Substitutions in a minibinder against a HicB family antitoxin

The target is a type II toxin-antitoxin system HicB family antitoxin from Fructilactobacillus.

Target sequence: MAEKILVYPVILKQEAHDVFVTIPDIDGGYTQGDNVEDAIRMAQDAMGNLLEDVDGKDYPQASNPNDLKLQDDENLVYVAINIDDFKRRYSKTVRTNVTIPKALKEKAKQEHINLSRVLTDALYEVMR

Starting binder sequence: NDYPRMSPERMLRFLKKAIEVFEKGEIEEVEGMLFNLEKYYRRFFPDEPNPEIEEGIKRVRELLAKQ

Predicted complex (target, then binder):
């Protein structure tokens, strides 16, 4: 199953103590960061938070940067998010019990494999 | 690894920023900020009410209602 990467123009405004973030193509697309690096990460978070419930055919179209008017204290950057990865990380989870061969479990532990993530990924693949 | 990027302290700073944006008259931005924050708060803290954040949300909502 191919993962969906979304890319949007994001406007960063440097302010006295923070960086204000505007994502013009996304309703509610406003956030802030402590600096530019943090603001970009917060933009990714806002994109995921606001788009996780959107049907894949209904994602907003990204604006052409040439149509965006920037003020002197603003910069434009493109920010990308793997929306499928975001959904996997923040879906509600429940505890479930499974039984697997002992040797397989011990090998997985030795290799530091996250059983819950592996199970979740496998179920998505099977149920596609 | 699964904790949200926006800590409770950061959410309070976000709410303070929303009031500043309201004071500048940018009402649609405040509405968007509140929508984003409330969605985030309800999604990641559904069973852990935070009185300071809830009071901040209430205050921003009251400011918007007076417009």
């Amino acid at each position: 199953m191919a993962e969906k990467i979304l890319v949007y123009p994001v406007i960063l405004k440097q302010e006295a103590h923070d960086v204000f973030v505007t994502i013009p193509d996304i309703d509610g697309g406003y956030t802030q960061g402590d600096n530019v690096e943090d603001a970009i990460r917060m933009a990714q978070d806002a994109m995921g938070n606001l788009l996780e419930d959107v049907d894949g055919k209904d994602y907003p179209q990204a604006s052409n940067p040439n149509d965006l008017k920037l003020q002197d204290d603003e910069n434009l950057v493109y920010v990308a998010i793997n929306i499928d990865d975001f959904k996997r990380r923040y879906s509600k989870t429940v505890r479930t019990n499974v039984t697997i061969p002992k040797a397989l479990k011990e090998k997985a532990k030795q290799e530091h494999i996250n059983l819950s993530r592996v199970l979740t990924d496998a179920l998505y693949e099977v149920m596609r | 690894n699964d904790y949200p990027r926006m800590s409770p302290e950061r959410m309070l700073r976000f709410l303070k920023k929303a009031i500043e944006v309201f004071e500048k008259g940018e009402i649609e931005e405040v509405e968007g900020m509140l929508f984003n924050l409330e969605k985030y708060y309800r999604r990641f803290f559904p069973d852990e009410p935070n009185p300071e954040i809830e009071e901040g949300i209430k205050r921003v909502r009251e400011l918007l209602a007076k417009q």

Nothing here is measured: all structures and effects on binding are computed predictions.

We begin with E28D in helix 2 of the binder, where E28 only grazes target Y30. Relative to the parent sequence, meaning the best design so far, E28D makes the predicted interaction neither stronger nor weaker. The shorter aspartate still grazes Y30, so side-chain length seems to matter little here. The parent is unchanged.

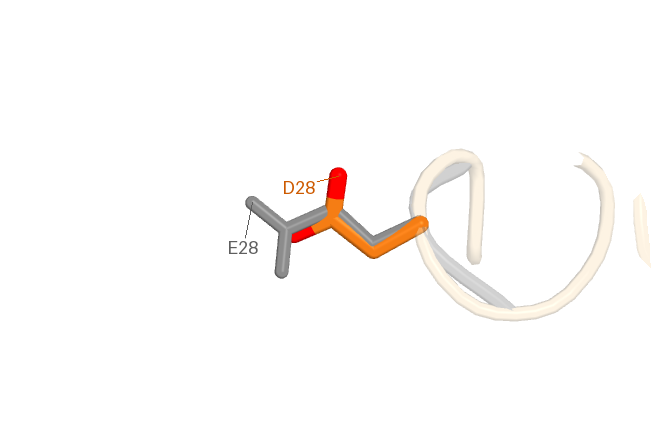
E28D, with the old side chain gray and the new one orange; target residues, blue in close-ups, are too distant to be drawn here. Only one of the repeated predictions is pictured each time, with dashes for its possible hydrogen bonds; a bond that most other predictions lack is treated as absent in the text.

E28R reverses the charge of the same glutamate at the fringe of target Y30. This variant is classed as affinity-neutral in the prediction. Arginine also just brushes the ring, which suggests a position too peripheral for charge to count. E28 stays.

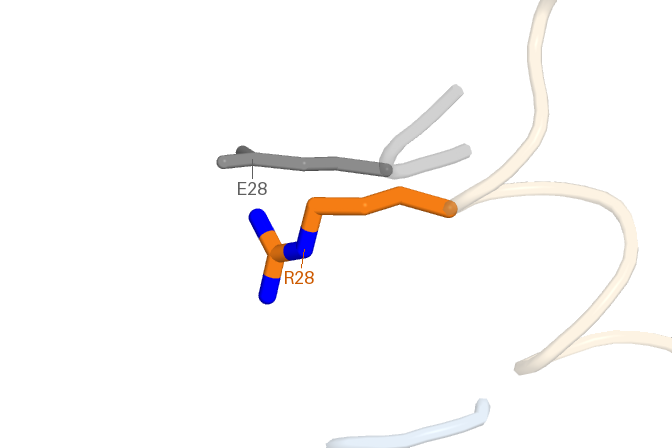
E28R, with no target residue near enough to draw.

K58A trims a lysine in binder helix 3 that has no lasting contact with the target. The K58A variant is predicted to bind more strongly. Alanine makes no lasting contact either, so the contacts do not explain the gain. This variant becomes the parent sequence.

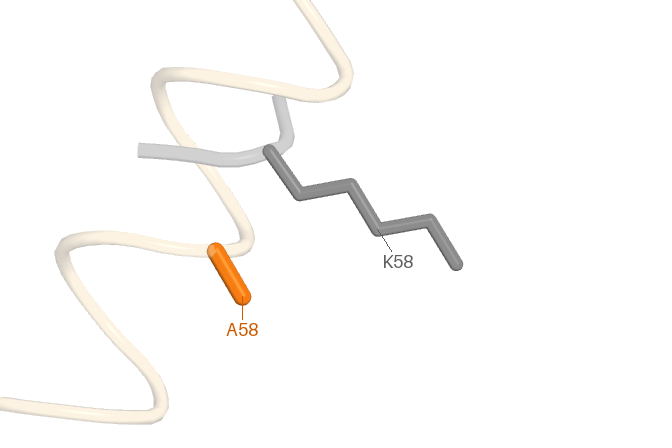
K58A, with no target residue near enough to draw.

G32N adds a side chain in binder helix 2, where glycine lightly touches target G28 and Y30. The substitution is computed to be highly unfavorable for binding. Asparagine packs against both residues, and binder F14 and N36 gain packing on target Q32 and G28, respectively. However, binder V21 leaves target F20, and binder K24 loses its salt bridge to target E15. Glycine probably permits a close approach that a larger residue disturbs, and it is retained.

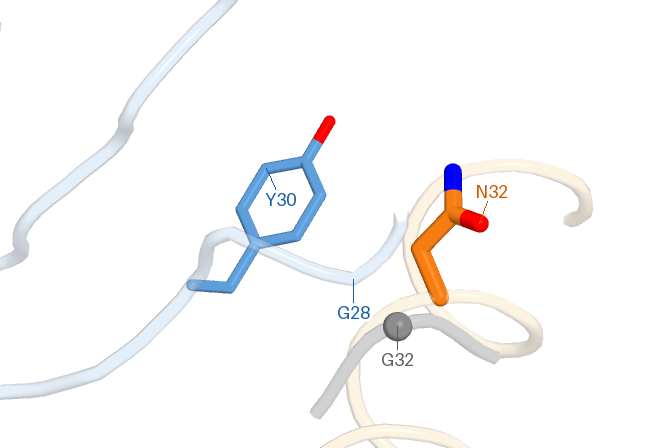
G32N beside target G28 and Y30.

P49R replaces a binder loop proline that does not consistently reach the target. Predicted binding is flat against the parent. Arginine also stays out of the interface. Elsewhere, binder Y3, F14 and Y40 gain contacts with target Y90, Q32 and the D45 backbone, respectively, while binder R43 and F44 lose packing on target E52 and Y90. These shifts may cancel, and P49 stays.

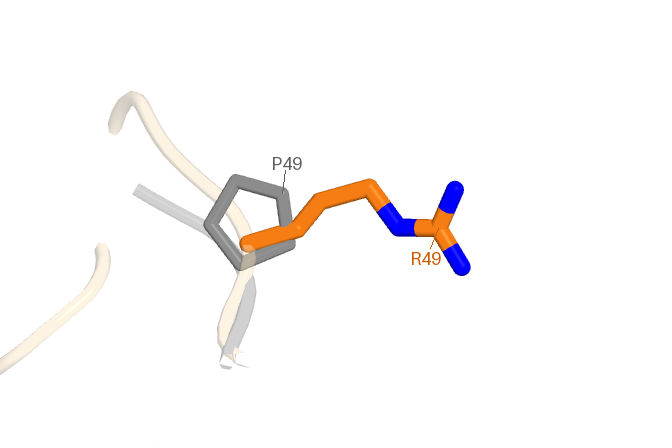
P49R, with the old binder laid onto the new pose and no target residue near enough to draw.

Y40S removes an aromatic ring in binder helix 2 that rests against target N49. The change increases the binder's predicted affinity for the target. Serine hydrogen-bonds to N49, and a small polar group may suit that amide better than a bulky ring. Binder F14 also gains packing on target Q32. The improvement comes even though binder K24 nears the like-charged target K13, and binder R10, V21 and F44 lose their respective contacts with target D34, F20 and Y90. Y40S joins K58A in the parent sequence.

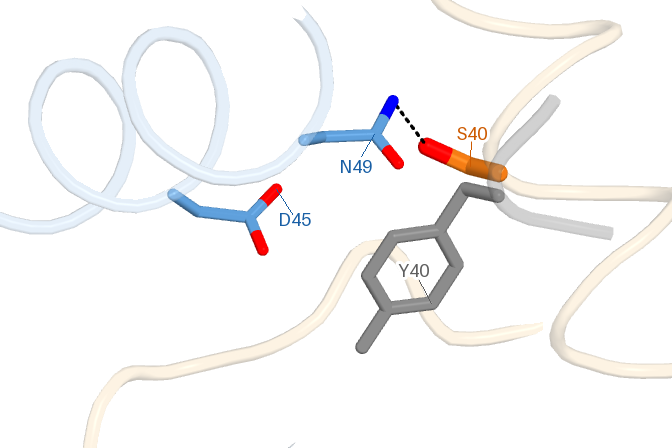
Y40S beside target D45 and N49.

F44Y adds a hydroxyl to a ring in binder helix 2 that now lacks a stable target contact. Relative to the parent, the modelled interaction is neither stronger nor weaker. Tyrosine finds no steady partner either, which probably explains the result, although the backbone of binder D2 gains a hydrogen bond to target R41. F44 is kept.

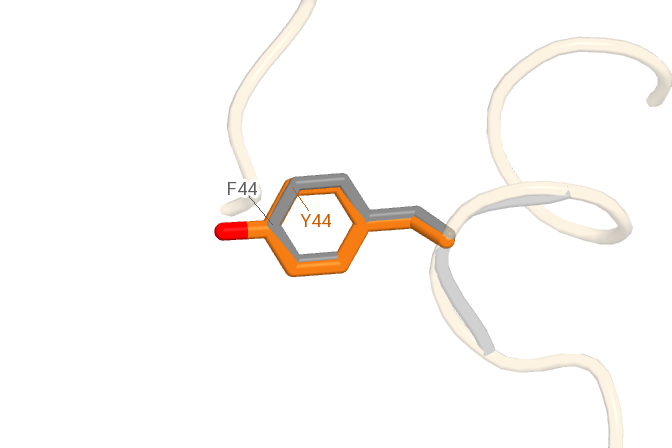
F44Y, with no target residue near enough to draw.

E29F puts an aromatic ring in binder helix 2, where glutamate lies against target Y30. The prediction classes this variant as affinity-neutral. Phenylalanine packs against the same tyrosine, and binder K17 picks up packing on target Q32. The ring itself reaches no new partner and apparently offers no net advantage, so it is not adopted.

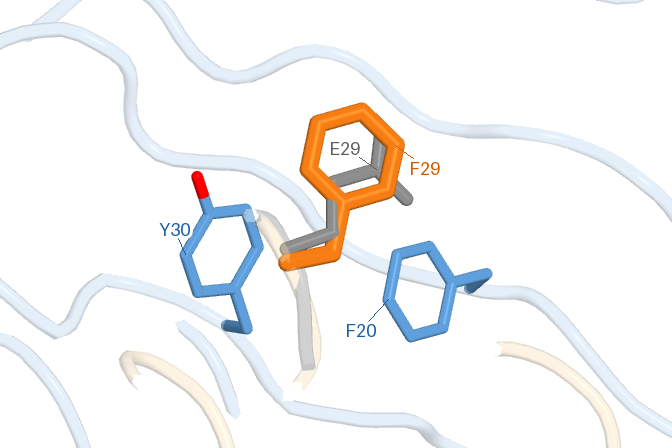
E29F beside target F20 and Y30.

F14V shrinks a residue in binder helix 1 that lies across target Y30, T31 and Q32. The F14V variant is expected to bind less strongly. Valine only skims T31 and Q32, and binder N36 loses its hydrogen bond to the target Y30 backbone. New packing by binder K17 on target D18 and Q32, and by binder E29 on target F20, does not compensate. Valine is probably too short to cover this strand, and F14 stays.

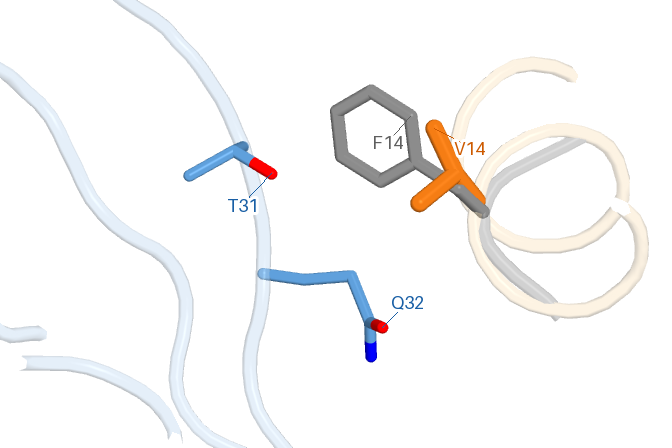
F14V beside target T31 and Q32, with the old binder laid onto the new pose.

M33V alters the methionine in binder helix 2 that sits against target F20 and Y30. It is predicted to be highly unfavorable for binding. Valine still touches both rings. Binder K17 loses its packing on target F20, binder K24 moves away from target K13, and binder F44 regains target Y90. These contacts hardly explain so large a loss, though flexible methionine may fill the space better than short, branched valine. M33 is retained.

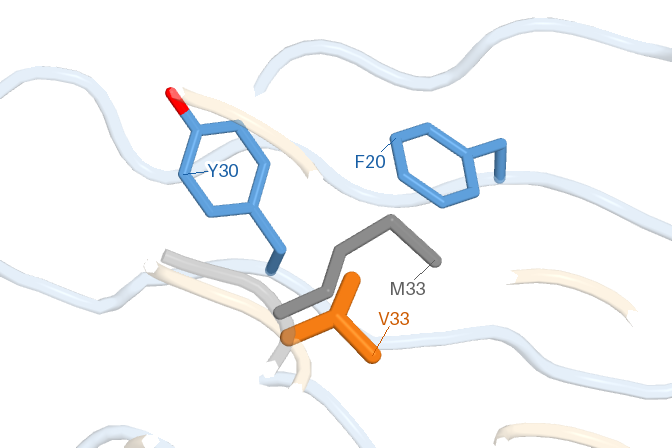
M33V beside target F20 and Y30.

K39E reverses a charge in binder helix 2. The lysine packs against target N49, hydrogen-bonds to its backbone and forms salt bridges with target E52 and D53. Predicted binding is down against the parent. Glutamate loses all these contacts and puts a negative charge near D53, the likely reasons for the decline. Binder K24 no longer sits close to target K13, but that does not make up the loss. K39 stays.

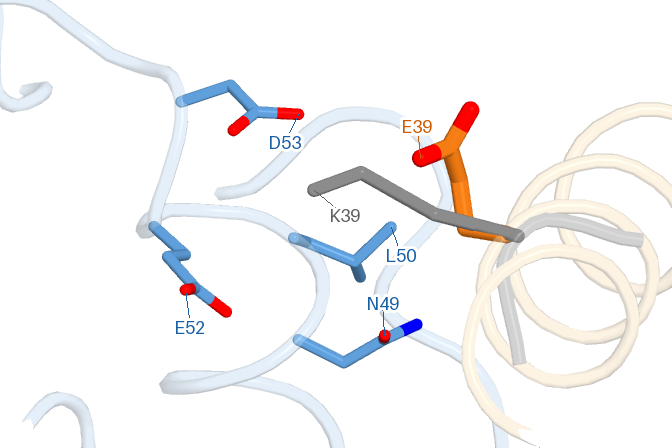
K39E beside target N49, L50, E52 and D53.

R10K exchanges basic residues in binder helix 1, where arginine forms a salt bridge with target D38 and leans on target M42. The change leaves computed affinity about the same. Lysine pairs with both target D34 and D38 but gives up M42. Among other shifts, binder F14 trades packing on target Y30 for M42. Either positive side chain seems to serve this acidic patch, and the parent keeps R10.

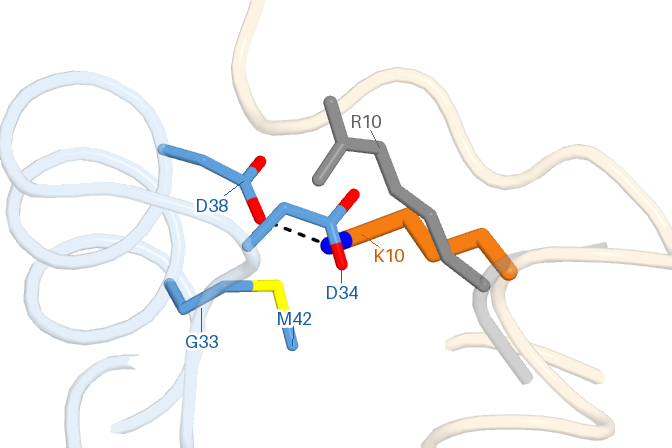
R10K beside target G33, D34, D38 and M42, with the old binder laid onto the new pose.

E29I returns to the glutamate in binder helix 2 that lies against target Y30. Relative to the parent, E29I makes the predicted interaction stronger. Isoleucine packs against both target F20 and Y30, and the backbone of binder D2 gains a hydrogen bond to target R41. Since phenylalanine is neutral here, the benefit probably depends on a shape that meets both rings, beyond hydrophobicity alone. E29I enters the parent sequence.

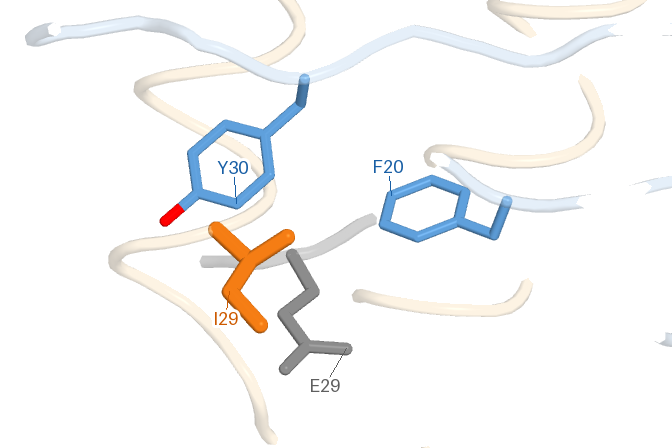
E29I beside target F20 and Y30.

Y3L changes a tyrosine in the binder's N-terminal loop that nestles against target Q44, I81, F86 and Y90. The variant's predicted class is affinity-neutral. Leucine loses I81, keeps the others and adds a backbone hydrogen bond to Y90. Binder R5 gains packing on target D45, while binder M6 leaves target M42. Leucine seems to cover enough of this surface to match tyrosine, and Y3 stays.

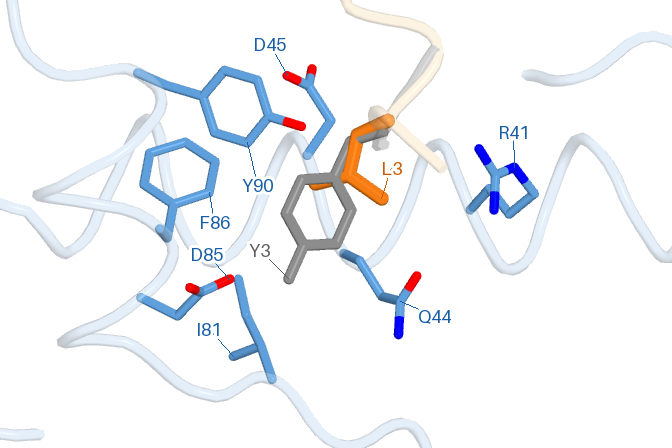
Y3L beside target R41, Q44, D45, I81, D85, F86 and Y90.

N1H replaces the binder's first residue, which makes only glancing contact with target R89. The N1H variant is predicted to bind about as strongly as the parent. Histidine touches R89 just as lightly, so this position probably contributes little. N1 is kept.

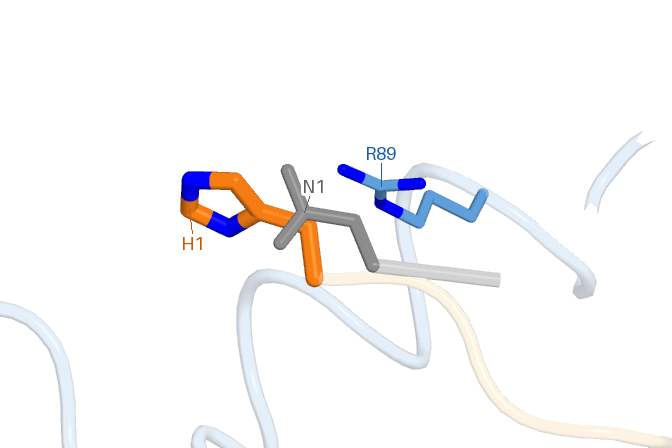
N1H beside target R89.

F44L swaps the ring in binder helix 2, still without a regular target partner, for an aliphatic side chain. F44L is computed to be neutral for binding. Leucine forms no persistent contact either, suggesting that the ring is dispensable. The parent is unchanged.

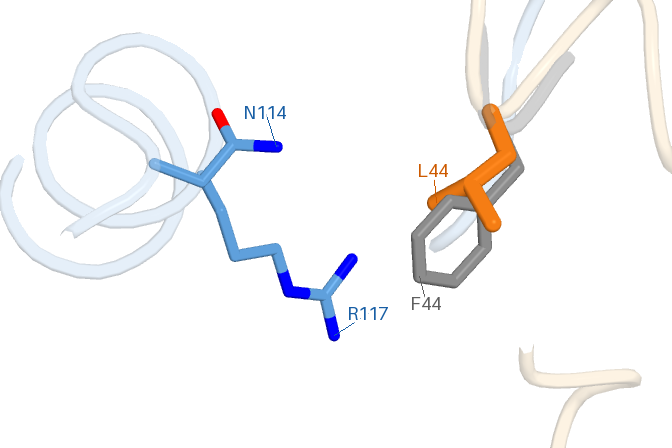
F44L beside target N114 and R117.

F44Y is now made on the parent carrying I29, where binder F44 again has no steady hold on the target. Predicted binding is flat against that parent. Tyrosine remains unengaged, and binder M6 loses its packing on target M42. Position 44 appears tolerant because none of these side chains takes a real part in the interface. F44 stays.

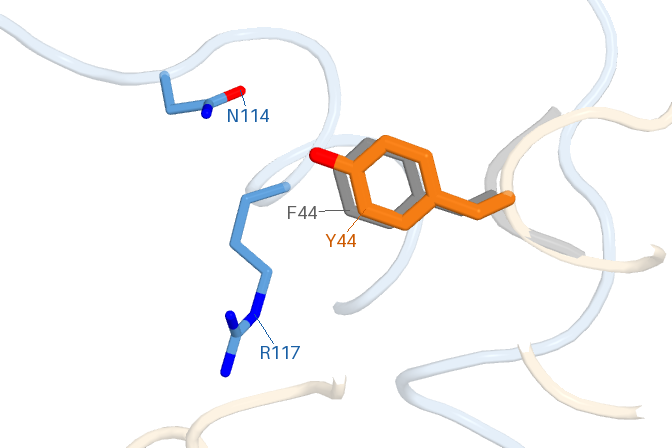
F44Y beside target N114 and R117.

The best design overall carries E29I, Y40S and K58A. It is predicted to bind far better than the starting sequence, and its interface is modelled with confidence.

Final binder sequence: NDYPRMSPERMLRFLKKAIEVFEKGEIEIVEGMLFNLEKSYRRFFPDEPNPEIEEGIARVRELLAKQ

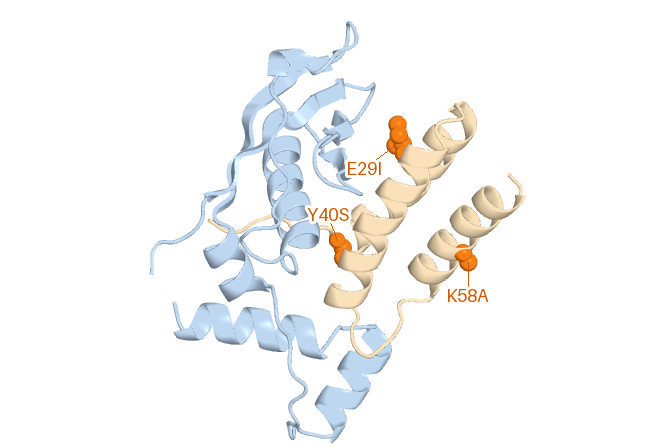
The final complex, with the target pale blue, the binder pale orange and the side chains that differ from the start as orange spheres.

Against this target, the predictions favor well-fitted hydrophobic side chains over the strands bearing target F20 and Y30 to Q32. On the binder, that means a large ring at position 14, methionine at 33 and isoleucine at 29, with glycine at 32 apparently leaving room for close approach. Around target N49 they favor hydrogen bonding, supplied by binder N36, K39 and the small S40.

They also favor positive charge opposite the target's acidic residues, most clearly binder K39 against target E52 and D53. Arginine or lysine serves at binder position 10, facing target D38. Binder R13, K17 and R43 form further modelled salt bridges, though no variant tests them. Tyrosine or leucine at binder position 3 covers target F86 and Y90. Alanine is preferred to lysine at binder position 58, for reasons the contacts do not reveal, and positions 1, 28, 44 and 49 are indifferent to the substitutions tried.

On the binder, the predictions argue against valine at 14 and glutamate at 39, and most strongly against asparagine at 32 and valine at 33.